# Nanobody variants against a CDGSH iron-binding protein

The target was a bacterial iron-binding zinc finger CDGSH type domain-containing protein.

Target sequence: MNDEPTVTITPKANGPLLVEGPCRVQRPDGTPIPVPPRKDGSPAQVVVLCRCGGSATKPFCDGSHKRNGFTDAPREAAAPTG

Starting nanobody, numbered sequentially rather than by an antibody scheme: DVQLVESGGGLVQPGGSLRLSCVASGFTVSDYTVGWVRQAPGKGLEWVSYINPKGNSYYADSVEGRFAISRDNAKNTLYLQMNRLKPEDTAVYYCAKEYDDDEYDFQVMFDIAGQGTQVTVSS

This is the structural model for those sequences.
């Protein structure tokens, strides 16, 4: 049985996961967590999830990745010679 | 630095009312989307209400019709009037300022900084 995904998840560089498409955010017990709407009250069409672990409003991003030094790089890469 | 100091919580019977206050410093409340999130015991945070700079107010379905958000720009203070309270409304309530970044303008990102105020609805 092959189902094509209808949801796109994009990790922003050094930042949150962006989830596009119909999805449900829920607690481990299955109860739903309401997704904050856009500033104008319209439904969020992209959900912004914490990846850095620092958000005070998990699972949703609160901007902590910009303040806590989160990067995708596991260690500094050496510069190429020549 | 941004500070948000919540107050006005307490113990109330079902059907009762409370008014929460949030005194802000380090920013002007009318310049940002500001609002309330809450955390019930053993649960994650959920958004409750917010008001944008244009003065438009929005509510989660669970509270619409019962709660009213407002602000007093002279006191730089945000309010949440909570009416017809239910046991399900029991939570720590936090005032929140949006994290405003044009790169992530897809949903309101709530940035909390205060200790919250406990609301307990119990007979």
């Amino acid at each position: 049985m092959n189902d094509e995904p209808t949801v796109t998840i994009t990790p922003k560089a050094n930042g949150p996961l962006l989830v596009e498409g119909p999805c449900r955010v829920q607690r481990p017990d299955g109860t739903p967590i309401p997704v904050p709407p856009r500033k104008d009250g319209s439904p969020a069409q992209v959900v912004v999830l914490c990846r850095c672990g620092g958000s005070a409003t998990k699972p949703f991003c609160d901007g902590s990745h910009k303040r806590n030094g989160f990067t995708d790089a596991p260690r500094e890469a050496a510069a190429p010679t020549g | 630095d941004v500070q948000l100091v919540e107050s006005g919580g307490g113990l109330v019977q079902p059907g009762g009312s409370l008014r929460l206050s949030c005194v802000a410093s380090g920013f002007t409340v009318s310049d940002y989307t500001v609002g309330w999130v809450r955390q019930a015991p053993g649960k994650g945070l959920e958004w409750v209400s917010y008001i944008n700079p244009k003065g438009n107010s929005y509510y989660a379905d669970s509270v619409e019709g019962r709660f009213a958000i407002s602000r007093d720009n002279a006191k730089n203070t945000l309010y949440l009037q909570m009416n017809r309270l239910k046991p399900e409304d029991t939570a720590v309530y936090y005032c929140a300022k949006e994290y405003d970044d044009d790169e992530y303008d897809f949903q309101v990102m709530f940035d909390i900084a205060g200790q919250g105020t406990q609301v307990t609805v119990s007979s």

All structures and outcomes here are computed predictions, and none was measured in an experiment.

1. Glu103→Asp shortened a binder residue that lay against target Lys12 and formed salt bridges with it and target Lys66. Predicted binding was essentially unchanged, so the starting design remained the running best. Asp103 only grazed Lys12, suggesting that the two bridges contributed little.

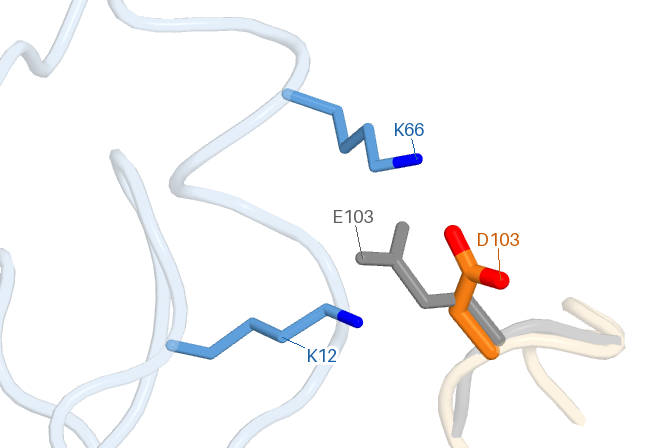
Glu103→Asp, with the old side chain in gray, the new one in orange, and target Lys12 and Lys66 in blue. Here and below, any dashes link polar atoms that lie close in one sampled model; the text follows the consensus of the predictions, so the two can differ.

2. Phe106→Leu replaced a binder ring that rested on target Leu18, Val46 and Val48. The edit was predicted to leave binding about the same and was not kept. Leucine reached both valines but not Leu18, and several contacts shifted elsewhere. A smaller hydrophobic group apparently sufficed on this patch.

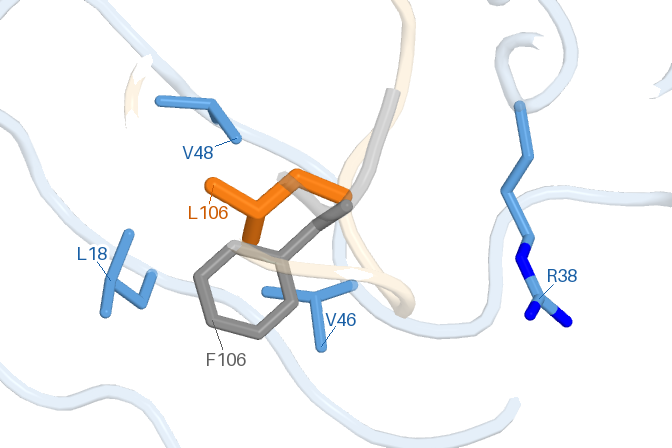
Phe106→Leu with target Leu18, Arg38, Val46 and Val48.

3. Glu98→Gly removed a binder side chain that lay along target Lys39 and paired with its charge. This was predicted to weaken binding, and the candidate was dropped. It could not be positioned reliably, but the lost charge pair and glycine's flexibility were both plausible causes.

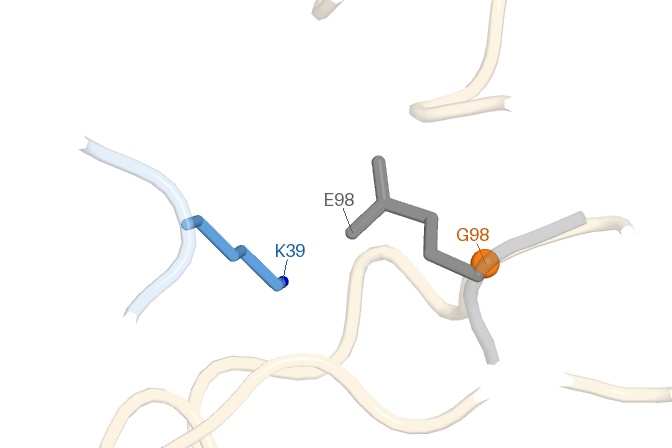
Glu98→Gly beside target Lys39.

4. Tyr99→Phe took the hydroxyl off a binder ring that touched target Asp62 and Gly63. Predicted binding held level, and the running best stood. Phenylalanine kept both contacts and also met target Lys66, so the ring probably mattered more than the hydroxyl.

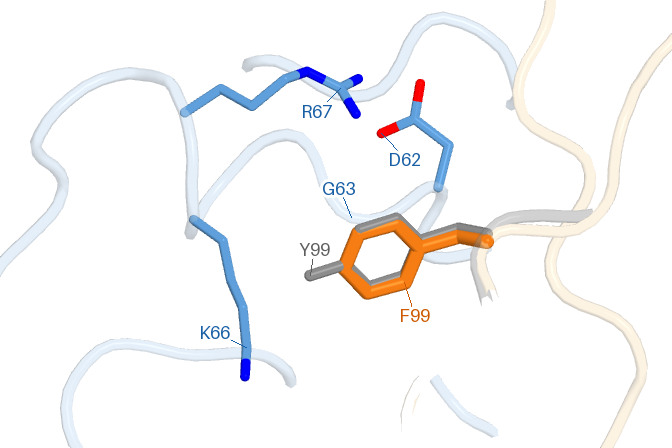
Tyr99→Phe with target Asp62, Gly63, Lys66 and Arg67.

5. Val108→Tyr enlarged a binder residue that touched target Lys39 and shared a backbone hydrogen bond with target Pro37. The edit was predicted to impair binding and was set aside. The modelled arrangement was uncertain, though a large ring may fit poorly where two backbones approach so closely.

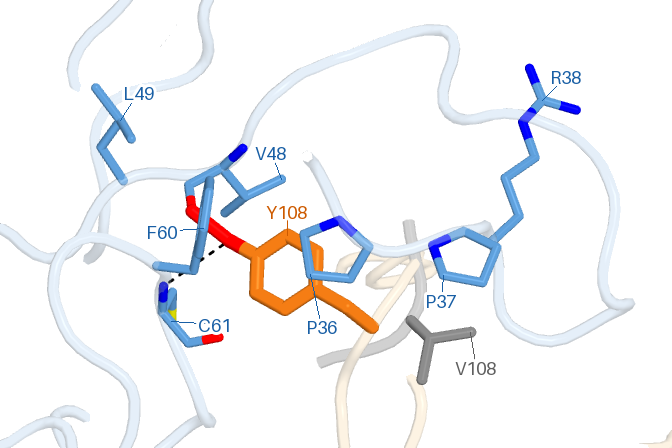
Val108→Tyr with target residues including Pro37, Arg38, Val48 and Phe60.

6. Asp111→Met neutralized a binder residue that formed a salt bridge with target Arg67 but also sat near the negative charge of target Asp62. It was predicted to strengthen binding, and this candidate became the running best. Methionine only brushed Asp62. Elsewhere, binder Asp105 gained backbone hydrogen bonds with target Gln45 and Val46, and binder Gln107 reached target Val35. Binder Trp47 lost its bond to Val35, and binder Glu103 left target Lys12. The benefit may have come from removing an awkwardly placed aspartate and letting the loop resettle.

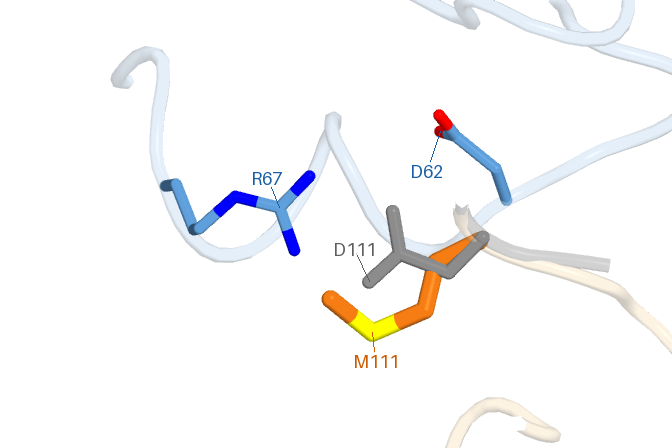
Asp111→Met near target Asp62 and Arg67.

7. Phe106→Tyr added a hydroxyl to the binder ring covering target Leu18, Val46 and Val48. The edit was predicted to improve binding and joined Met111 in the running best. Tyrosine touched the same residues, so the contacts did not explain the gain.

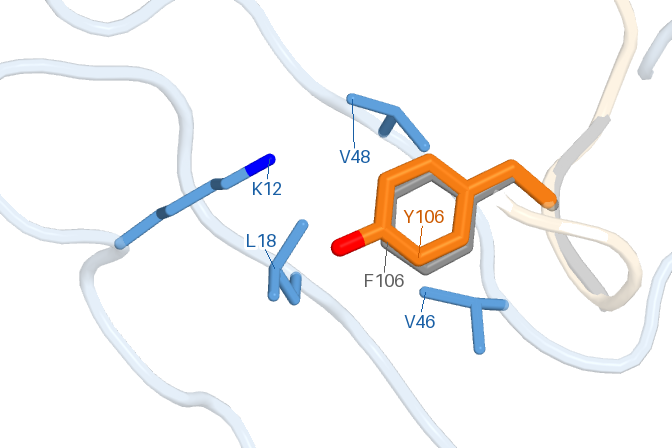
Phe106→Tyr with target Lys12, Leu18, Val46 and Val48.

8. Met111→Glu put a negative charge where the binder's methionine lightly touched target Asp62. No appreciable change in binding was predicted, and methionine stayed. Glutamate made the same marginal contact. The earlier drawback of aspartate therefore seemed to involve its short side chain rather than charge alone.

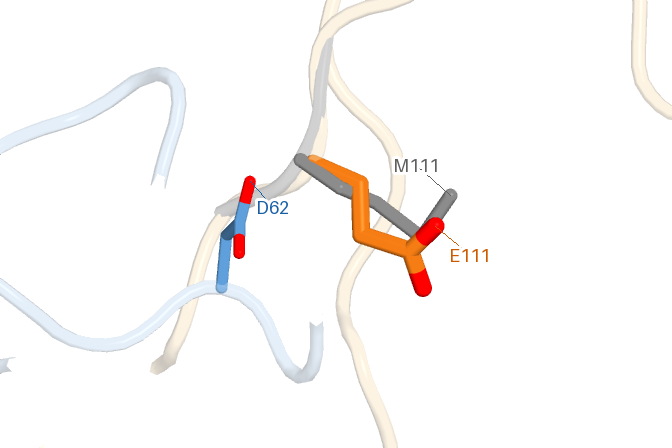
Met111→Glu beside target Asp62.

9. Asp105→Trp replaced a binder residue that formed a salt bridge with target Arg38, leaned on target Gln45, and shared backbone hydrogen bonds with Gln45 and target Val46. The edit was predicted to weaken binding greatly and was discarded. No dependable structure emerged. Losing the carboxylate may have cost the bridge and unsettled the backbone pairing.

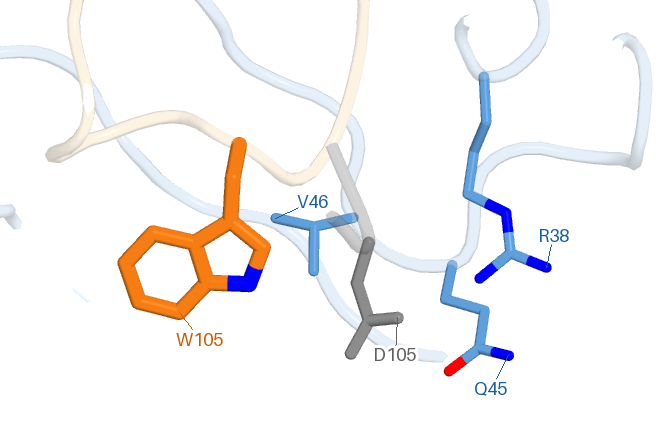
Asp105→Trp laid onto the earlier design's pose, with target Arg38, Gln45 and Val46.

10. Thr33→Ser removed a methyl group from a binder residue that only just reached target Lys39. This was predicted to impair binding severely, so threonine stayed. Serine still grazed Lys39, and binder Trp47 regained its hydrogen bond to the backbone of target Val35. These contacts did not account for the loss, although threonine's branched shape may have supported local packing.

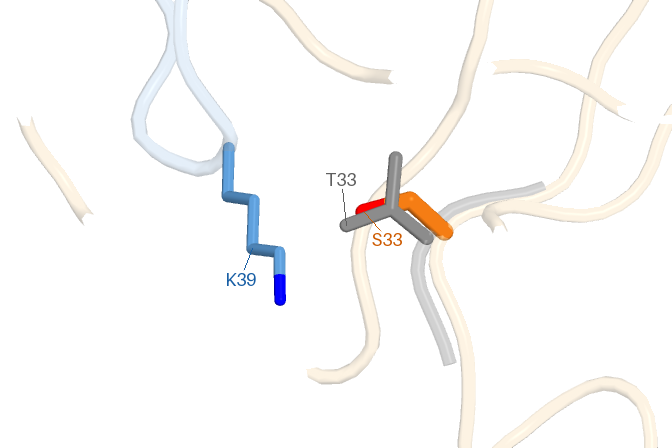
Thr33→Ser beside target Lys39.

11. Gln107→Ile altered a binder residue nestled among target Val35, Pro36, Val47, Val48 and Phe60, with hydrogen bonds to the target backbone at Val46 and Val48. Binding was predicted to weaken sharply, and the candidate was dropped. Its contacts could not be assigned with confidence. Despite the hydrophobic surroundings, the site probably needed glutamine's amide to satisfy the Val48 backbone.

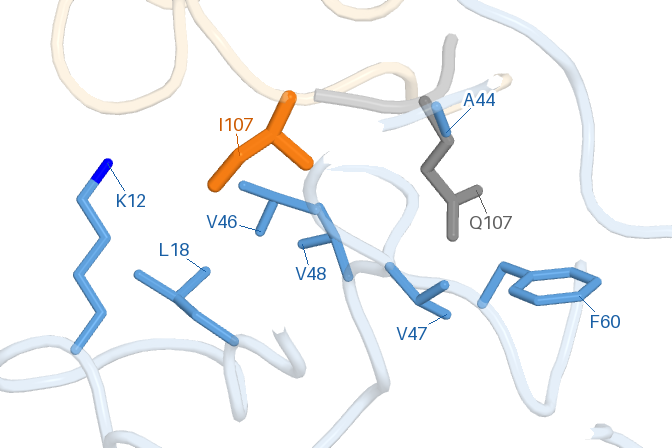
Gln107→Ile laid onto the earlier design's pose, with target residues including Val46, Val47, Val48 and Phe60.

12. Asp100→Gln placed a neutral amide where the binder had a salt bridge to target Lys39. The edit was predicted to impair binding greatly and was not kept. Glutamine scarcely reached Lys39, binder Tyr104 and Asp105 lost their contacts with target Arg38, and salt bridges to target Lys12 and Lys66 rearranged. The original charge pair likely helped hold the whole loop in place.

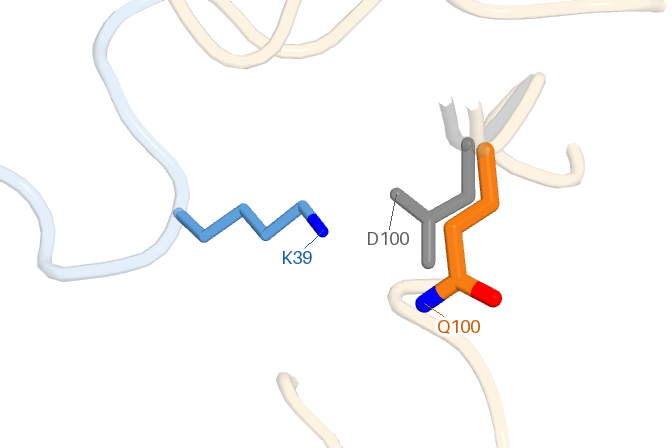
Asp100→Gln beside target Lys39.

13. Tyr50→Gln replaced a binder ring that lay against target Pro37 and Lys39 and hydrogen-bonded to the backbone of target Arg38. Predicted binding weakened by a wide margin, leaving the running best unchanged. Glutamine kept the Pro37 contact and the hydrogen bond, and binder Glu46 met target Pro34. However, Lys39 lost its packing against binder positions 50 and 98 and its bridge to binder Asp100. The ring may have braced this lysine against its acidic partners.

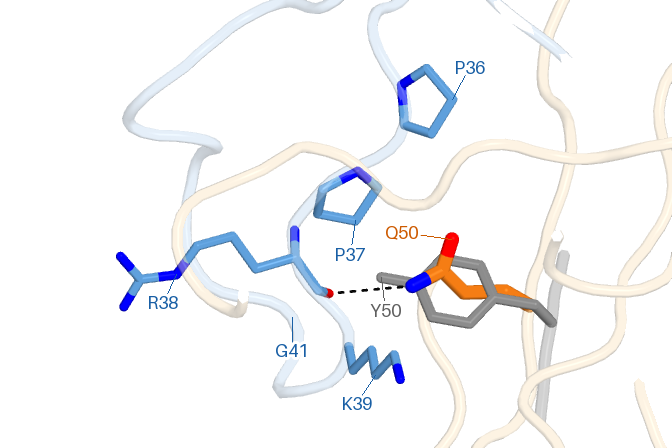
Tyr50→Gln with target Pro36, Pro37, Arg38, Lys39 and Gly41.

14. Asn52→Asp gave a charge to a binder residue that hydrogen-bonded to the backbone of target Lys39. This was predicted to weaken binding severely, and asparagine was retained. The resulting geometry was unclear. Aspartate's side chain cannot donate the amide's hydrogen bond, and it may also have been repelled by target Asp40.

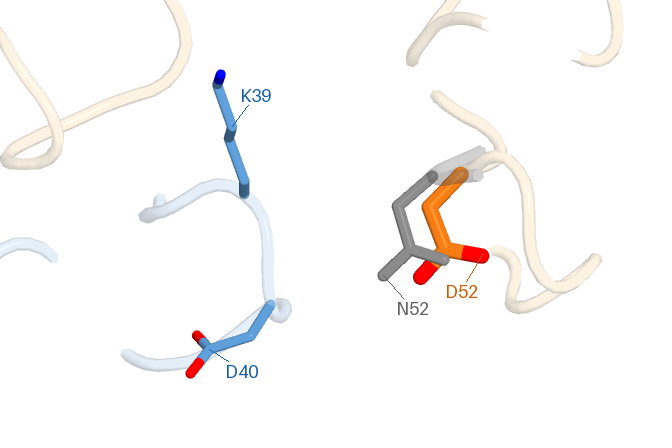
Asn52→Asp with target Lys39 and Asp40.

15. Asp105→Ser put a small, neutral residue at the binder position that paired with target Arg38 and the target backbone at Gln45 and Val46. The edit was predicted to impair binding heavily and was discarded. This candidate could not be placed reliably. Since both serine and tryptophan fared badly, the missing carboxylate was a likelier cause than size.

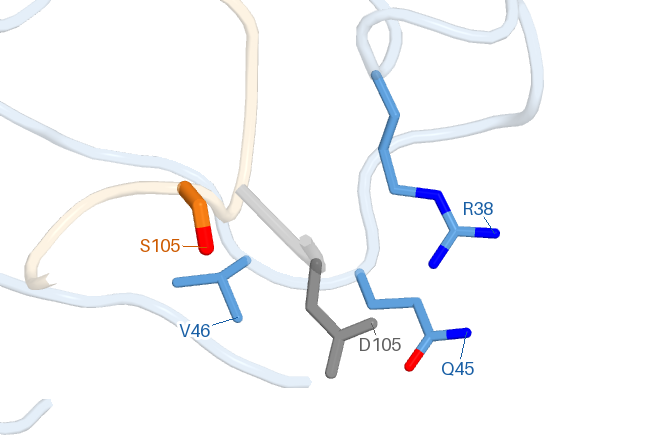
Asp105→Ser laid onto the earlier design's pose, with target Arg38, Gln45 and Val46.

16. Gln107→Tyr introduced a ring where the binder's glutamine fitted among target Val35, Pro36, Val47, Val48 and Phe60 and bonded to the target backbone. It was predicted to weaken binding greatly, so glutamine stayed. The modelled complex was too uncertain to interpret. Tyrosine can form hydrogen bonds, but probably could not match the slender amide's reach and geometry.

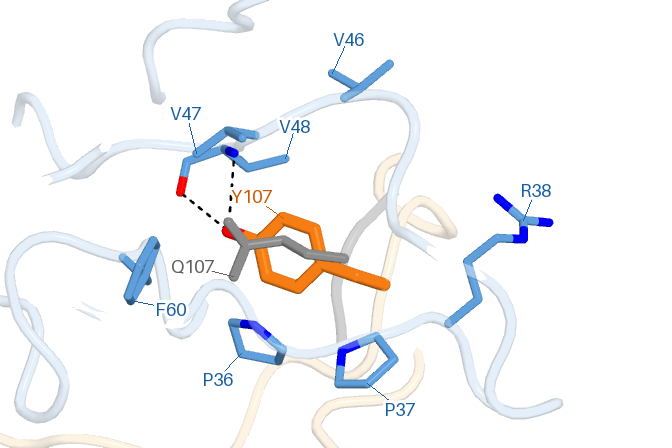
Gln107→Tyr with target residues including Pro36, Val46, Val47, Val48 and Phe60.

17. Thr33→Val exchanged a hydroxyl for a methyl on the binder residue that grazed target Lys39. The edit was predicted to strengthen binding and entered the running best. Valine packed against Lys39, while binder Glu98 lost its packing there but kept its salt bridge. Together with the serine result, this suggested that a branched, nonpolar group suited the lysine's hydrocarbon stem.

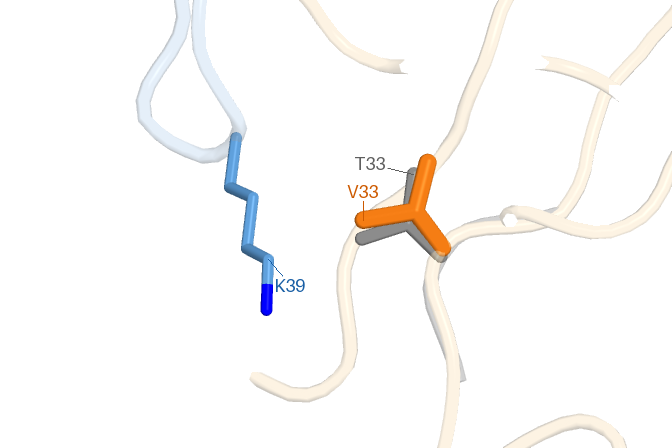
Thr33→Val beside target Lys39.

The best design overall carried Thr33→Val, Phe106→Tyr and Asp111→Met. Together these edits were predicted to improve binding greatly over the start, and the interface was modelled with moderate confidence.

Final sequence: DVQLVESGGGLVQPGGSLRLSCVASGFTVSDYVVGWVRQAPGKGLEWVSYINPKGNSYYADSVEGRFAISRDNAKNTLYLQMNRLKPEDTAVYYCAKEYDDDEYDYQVMFMIAGQGTQVTVSS

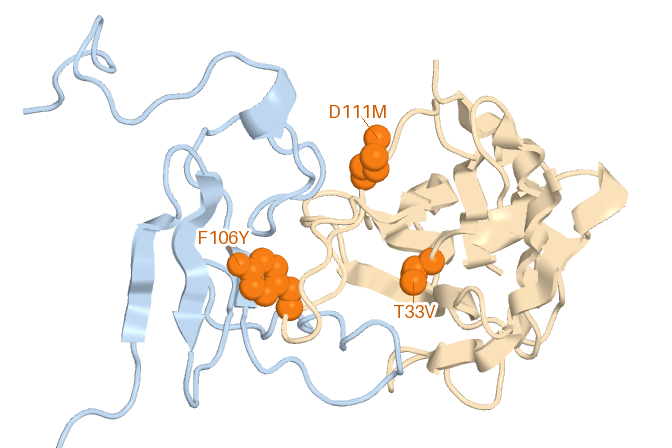
The final complex, with the target in pale blue, the binder in pale orange, and side chains that differ from the start as orange spheres.

The predictions favored a binder that surrounded target Lys39. Binder Glu98 and Asp100 supplied negative charge, Tyr50 and Val33 provided aromatic and branched nonpolar packing, and the amide of Asn52 bonded to the lysine's backbone. They also favored a binder loop running along target Gln45 to Val48, with aspartate at 105 to pair with target Arg38 and glutamine at 107 to reach the target backbone. Binder position 106 accepted each hydrophobic side chain tried against target Leu18, Val46 and Val48, with tyrosine preferred, while compact valine was preferred to tyrosine at 108.

Conservative edits at binder positions 99 and 103 made little predicted difference, and position 111 did better with methionine or glutamate than with aspartate. The predictions argued against removing the binder's acids at 98, 100 or 105, replacing its amides at 52 or 107, losing the ring at 50, or shrinking residue 33.